# Tuning a minibinder against a bacterial cupin domain

The target is a bacterial cupin type-2 domain-containing protein: MEPFIVTLEPATVKASKTSVHDGEEFIFVLEGEMEVILGNHTDVLYPGDSIYYDSNIPHRVQCHQDKMTRILAVLYTSNI

The starting design is a 76-residue minibinder: NMRKVMKVMMKALKKGFAEFLKENGSDSRTIRSRKDIKEFLKDFMKFFEEEVKKEDVDEEEAMKMAMEFMKLMMNH

Folding the sequences together gives this model.
Amino acid sequence: MEPFIVTLEPATVKASKTSVHDGEEFIFVLEGEMEVILGNHTDVLYPGDSIYYDSNIPHRVQCHQDKMTRILAVLYTSNI
Amino acid sequence: NMRKVMKVMMKALKKGFAEFLKENGSDSRTIRSRKDIKEFLKDFMKFFEEEVKKEDVDEEEAMKMAMEFMKLMMNH
């Protein structure tokens, strides 16, 4: 069962958009390098790194430097 | 039932993350750790077991999902 594995590819970077919504997100980097933009901060996460944030903070995630990136993501919202 | 399991998982992750933040500073939103992921997951499972008993969920199914989640994190 792999409902939480997401692949981030270079082709999707241009389509990546800042999200704001109710809920919480946890992301763990399995492979590649993930760029995360959270509020006014940008960070790069490597395999083994994780991040947690309130989804009400403007956020965007994408692969870093054209590296195909796989992440384990857990998303929860109190409303469907 | 899946929604309740995801709620339990997120609560446990949040509590485990909070314990990690105490050791690394109060405002870090990124766990940048070459520290033993096993310590993080130990806290996660502790909190997960506590939270699963508070929710009306199938404990066997919930524990199976938590174990698969942990396995993915340990095998990166």

The site lies mostly on β-strands, where target F26, F28, Y52, L72 and V74 offer a hydrophobic surface. The binder covers it with M10, L13 and F17 from helix 1, I37 and F40 from helix 2, and F69, L72 and M73 from helix 3. A short binder strand pairs with the backbone of target S50, near the acidic target residues D43 and D49.

All structures and binding effects here are computed rather than measured. Each candidate is made from the running best, initially the starting design, and mutations always refer to the binder.

## 1. L13→E/F17→Y

The L13→E/F17→Y mutations are predicted to compromise affinity. Binder L13 originally rests against target F26 and V74, and binder F17 against target Y52. The candidate has no reliable pose. Burying a charge is a plausible cause, although the added hydroxyl may also contribute.

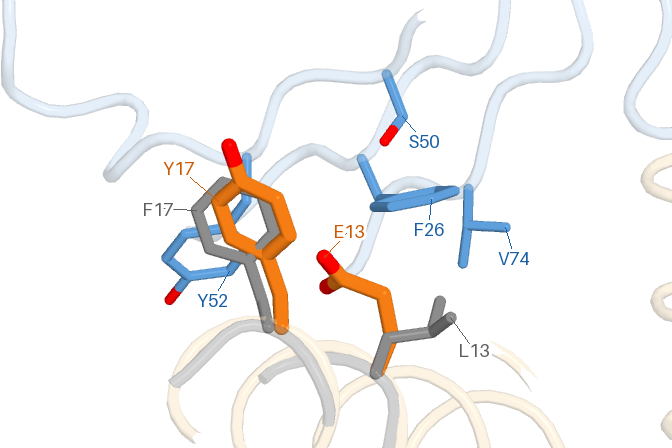
L13→E/F17→Y is laid onto the earlier pose, with old side chains gray, new ones orange, and target F26, S50, Y52 and V74 blue. In every panel, a dashed line is a polar contact in that particular model; the discussion ignores those that don't recur across predictions.

## 2. R3→D/K14→I/M73→Q

After R3→D/K14→I/M73→Q, the binder is expected to show a large loss in affinity. The original residues supply, respectively, a hydrogen bond to the target T77 backbone, a salt bridge to target E24, and packing against target F26 and F28. All three change chemical character, and no dependable pose remains to show which matters most.

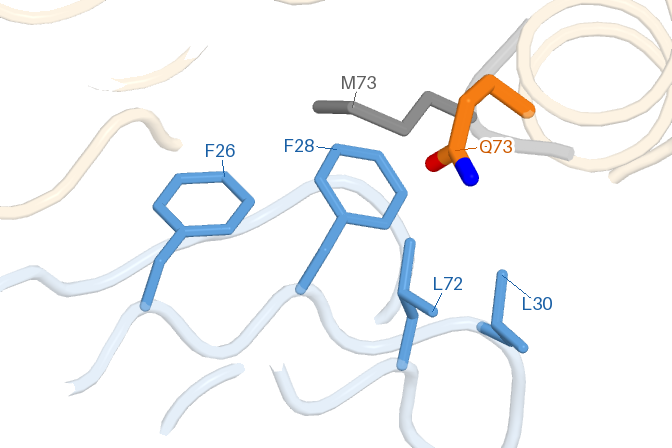
M73→Q is shown with target F26, F28, L30 and L72.

## 3. R32→Y/L72→F/M73→S

The predicted effect of R32→Y/L72→F/M73→S on binding is unfavorable. Tyrosine cannot reproduce the salt bridge from binder R32 to target D43, phenylalanine adds bulk against target L72, and serine offers little to target F26 and F28. Any of these could explain why the candidate cannot be placed with confidence.

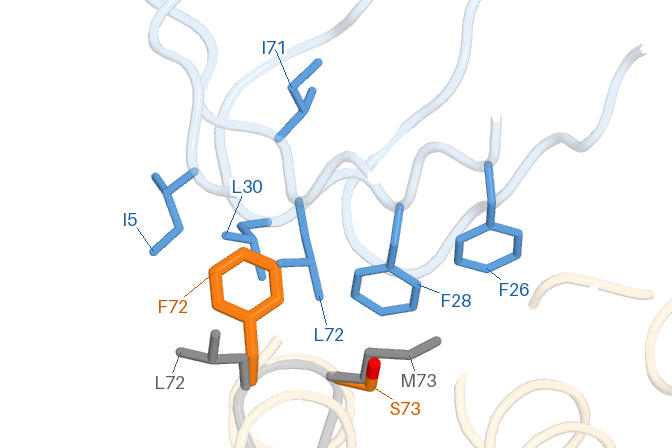
L72→F/M73→S is laid onto the earlier pose beside target F26, F28, L30 and L72.

## 4. R29→K

R29→K renders the binder less potent in the prediction. The original loop arginine lies against target L38, whereas the lysine variant finds no convincing pose. Charge is conserved, and that contact alone does not explain the loss.

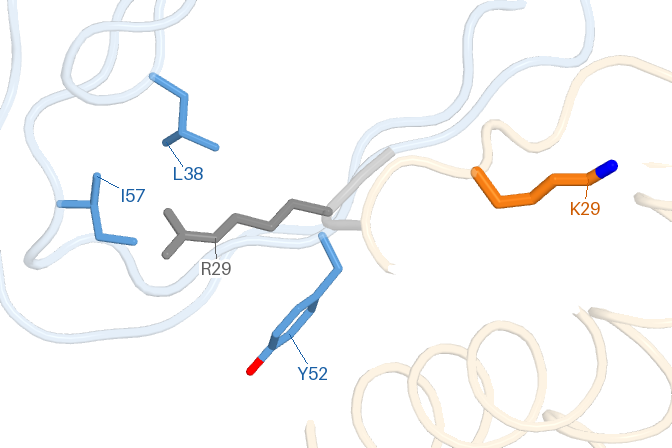
R29→K is laid onto the earlier pose near target L38, Y52 and I57.

## 5. R29→P

If you make R29→P, predicted binding goes up. Proline keeps the contact with target L38, adds target I51, and forms a backbone hydrogen bond with target Y52. Its ring may hold the loop in a shape suited to strand pairing. Elsewhere, binder F17 gains target F26 and S50, while binder M9 leaves target V74. This candidate becomes the running best.

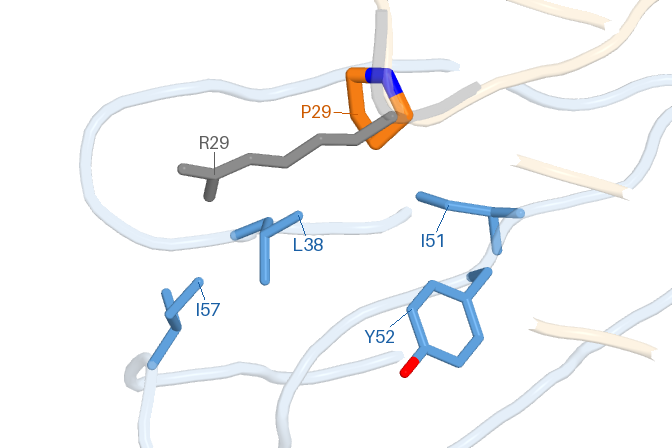
R29→P is shown with target L38, I51, Y52 and I57.

## 6. L13→F/R34→Y/E68→D

The L13→F/R34→Y/E68→D mutations reduce modelled affinity. Phenylalanine still meets target F26 and V74, while neither binder Y34 nor D68 makes a lasting contact. Binder K14 loses its salt bridge to target E24, and binder M65 leaves target F4. The larger ring may shift the helices, but its effect is not isolated.

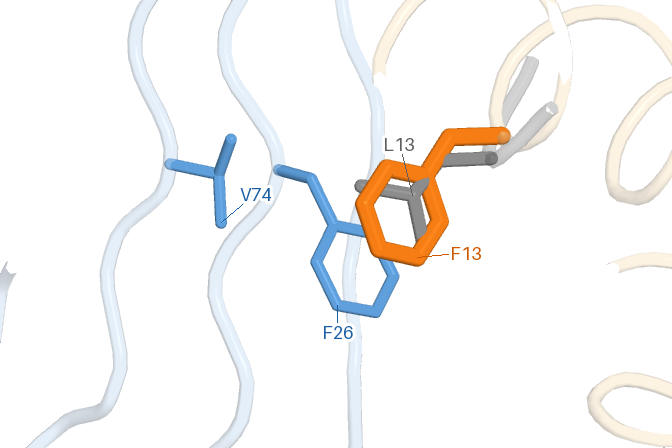
L13→F is shown with target F26 and V74.

## 7. L13→I/I37→N/E49→K

After L13→I/I37→N/E49→K, the binder is expected to gain affinity over the running best. Isoleucine preserves packing against target F26 and V74. Asparagine stays against target F28 and adds hydrogen bonds to target S50 and the target G48 backbone, while binder K49 has no persistent partner.

The new bonds plausibly outweigh the contacts lost: binder K14 with target E24, binder T30 with target D43, and binder H76 with target P47. No single mutation can take the credit, and all three are carried forward.

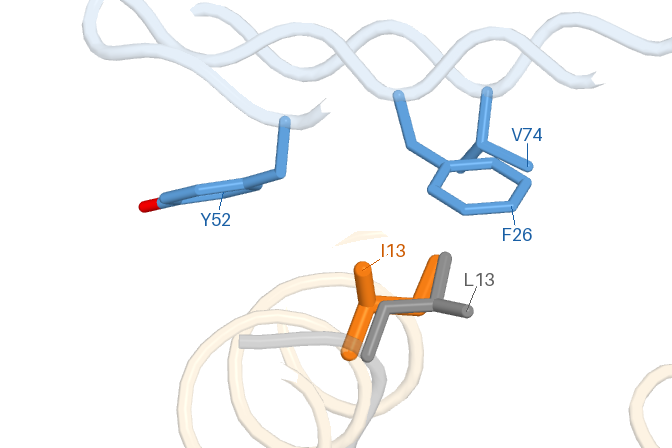
L13→I is shown with target F26, Y52 and V74.

## 8. M10→N/F17→K/R34→K

The computed effect of M10→N/F17→K/R34→K on binding is strongly unfavorable. Binder M10 had spanned target E24, E25, Y52 and V74 through Y76, while binder F17 had covered target F26 and S50 through Y52. The pose now changes. Binder N10 hydrogen-bonds to target S50, binder K17 pairs with target D49, and binder K34 loses target G48. The new polar contacts apparently cannot replace the hydrophobic face of helix 1.

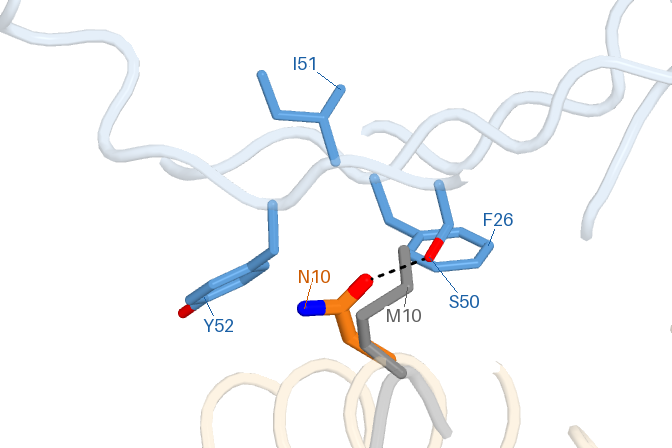
M10→N is shown near target F26, S50, I51 and Y52, with the old binder laid onto the new pose.

## 9. M10→L

M10→L is predicted to render the binder less potent. Leucine retains most of methionine's neighbors but misses target Y52, and new helix 3 contacts with target P3 and F4 do not compensate. Hydrophobicity alone seems insufficient here, with methionine's reach and flexibility probably mattering too.

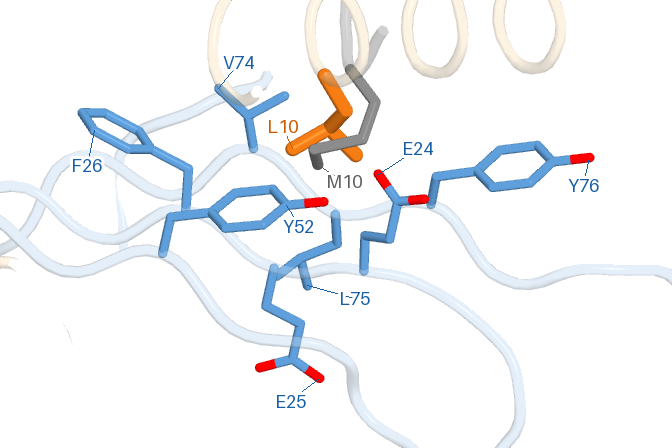
M10→L is shown with target E24, E25, Y52, V74, L75 and Y76.

## 10. I31→Y/R34→P/H76→Y

If you make I31→Y/R34→P/H76→Y, modelled binding goes down. Binder Y31 keeps the backbone bond to target S50, and binder Y76 extends from target L30 onto target F28, P47 and G48. However, position 34 now only grazes target G48, and binder N37 loses its hydrogen bond there. Proline may distort the start of helix 2, offsetting the added packing.

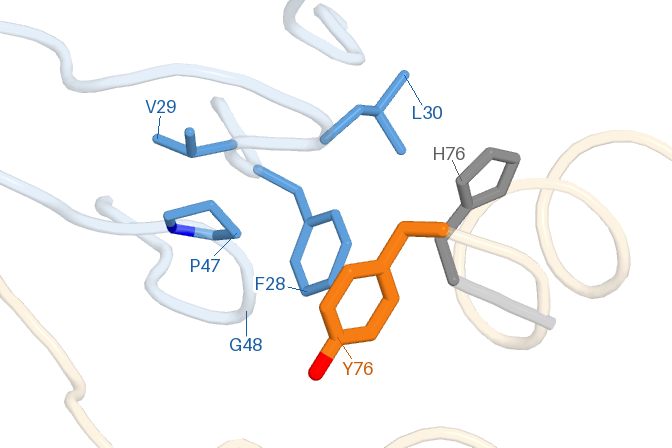
H76→Y is shown with target F28, L30, P47 and G48.

## 11. F69→Y

The F69→Y mutation compromises predicted affinity. Phenylalanine in helix 3 touches target F26, L72 and V74, whereas tyrosine keeps only target L72. The hydroxyl is probably hard to accommodate on this nonpolar surface and displaces the ring.

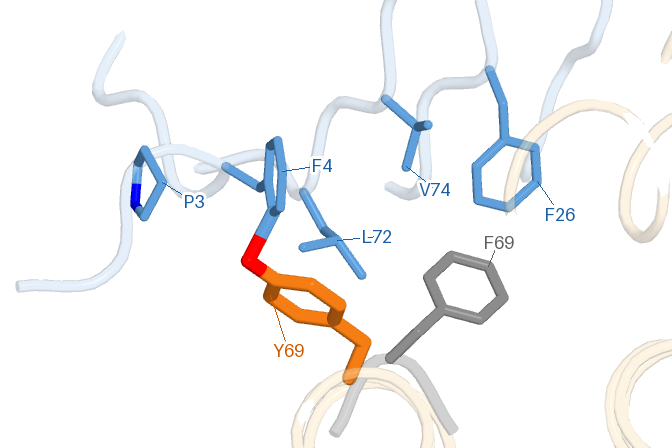
F69→Y is shown with target F4, F26, L72 and V74.

## 12. R32→H

After R32→H, the binder is expected to lose affinity relative to the running best. Arginine forms salt bridges with target D43 and D49 and a hydrogen bond to the target V44 backbone. Histidine, shorter and mostly neutral, instead pairs its backbone with target Y52. Binder I31 also loses its bond to target S50, and binder P29 leaves target I51, suggesting that arginine helps keep the strand in register.

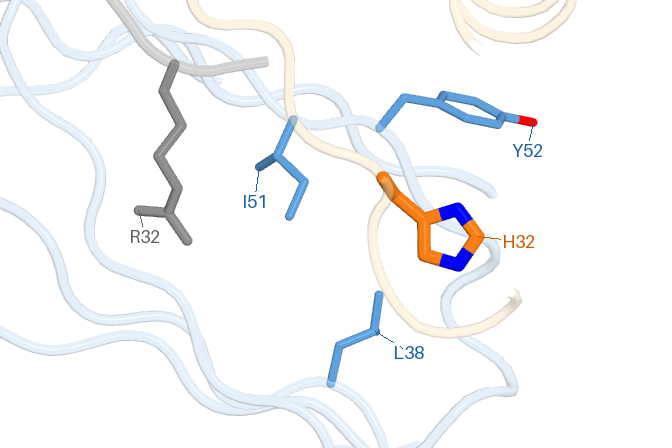
R32→H is shown near target L38, I51 and Y52, with the old binder laid onto the new pose.

## 13. M10→F/M65→G/M73→N

The predicted effect of M10→F/M65→G/M73→N on binding is strongly unfavorable. No trustworthy pose emerges, so the causes are uncertain. A rigid ring may fit poorly between target Y52 and Y76. Glycine removes the side chain that meets target F4 and may weaken helix 3, while asparagine puts a polar group where methionine had covered target F26, F28 and L72.

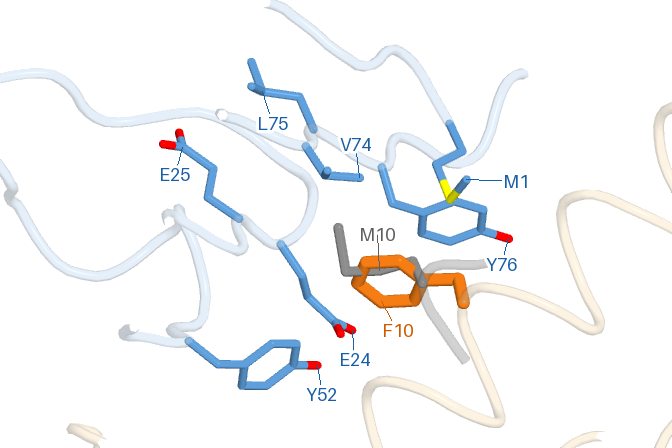
M10→F is shown with target E24, E25, Y52, V74, L75 and Y76.

## 14. S33→G/R34→K/L72→I

S33→G/R34→K/L72→I leaves predicted potency about the same. Glycine keeps the hydrogen bond to target D49 and adds a backbone bond with target G48, which lysine touches more lightly than arginine did. Isoleucine retains target I5 and L72 while trading target F4 for P3 and L30. These changes may cancel or may each be minor, and none is adopted at this step.

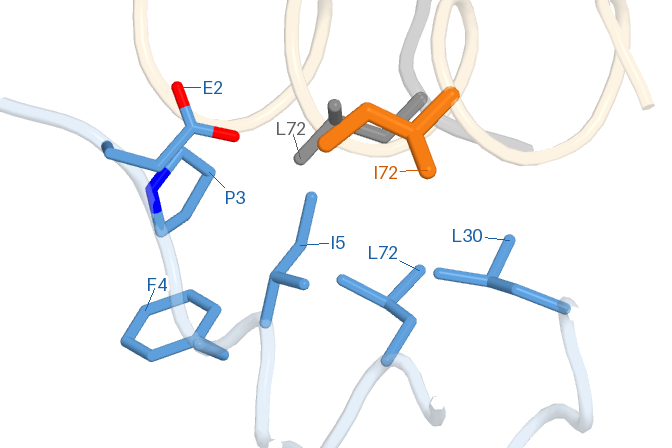
L72→I is shown with target P3, F4, I5, L30 and L72.

## 15. K7→Q/I13→V/F17→L

If you make K7→Q/I13→V/F17→L, computed binding drops sharply. Glutamine still meets target Y76, but valine loses target V74 and leucine retains only target Y52. Binder R3 also loses its bond to target T77. Shrinking both hydrophobic residues probably leaves helix 1 underpacked, and the restored salt bridge from binder K14 to target E24 does not rescue it.

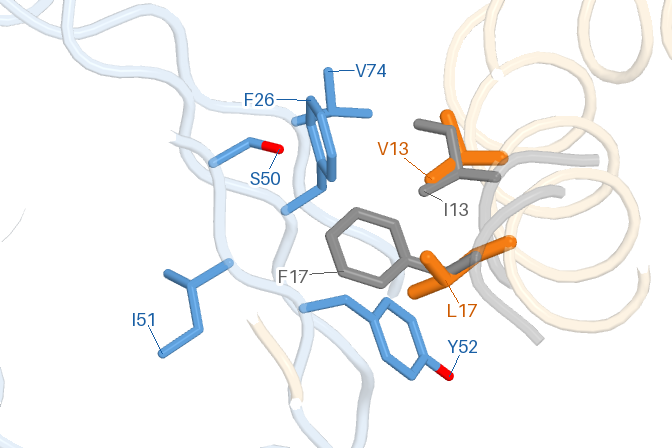
I13→V/F17→L is shown with target F26, S50, I51, Y52 and V74.

## 16. T30→I/S33→G

The T30→I/S33→G mutations boost predicted affinity. Where threonine touched only target I51, isoleucine also reaches target D43 and L45, and it keeps the β-branching that suits a strand. Glycine again adds a backbone bond with target G48. Since S33→G belongs to the neutral combination in candidate 14, isoleucine may be the larger contributor, but neither is tested alone. Both are carried forward.

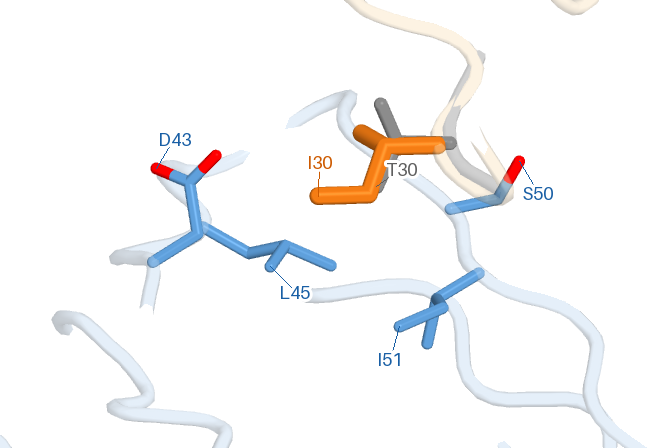
T30→I is shown with target D43, L45, S50 and I51.

## The resulting design

Candidate 16 is the overall best. It carries L13→I/R29→P/T30→I/S33→G/I37→N/E49→K and is predicted to bind far better than the starting design.

Its sequence is: NMRKVMKVMMKAIKKGFAEFLKENGSDSPIIRGRKDNKEFLKDFMKFFKEEVKKEDVDEEEAMKMAMEFMKLMMNH

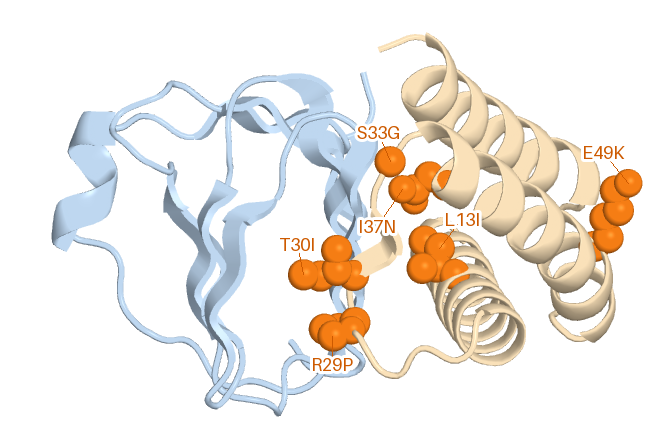
The final complex is shown with the target pale blue, the binder pale orange, and side chains that differ from the start as orange spheres.

## What this target wants from a binder

The predictions favor closely fitted hydrophobic side chains over target F26, F28, Y52, L72 and V74. On the binder, that means a flexible methionine at 10, a medium aliphatic residue such as isoleucine at 13, phenylalanines at 17 and 69, and methionine at 73. Single mutations support the choices at 10 and 69, while the others rest on combined changes.

Along the target strand from G48 to Y52, the predictions favor backbone pairing supported by binder proline at 29 and arginine at 32, the latter reaching target D43 and D49. Binder isoleucine at 30, glycine at 33 and a hydrogen-bonding asparagine at 37 belong to the favored combinations.

The predictions argue against placing charged or polar groups at the center of the hydrophobic face, shrinking binder positions 13 and 17 together, or giving up the arginine at 32. Even conservative exchanges, such as methionine to leucine or phenylalanine to tyrosine, can lower predicted affinity when they cost existing packing.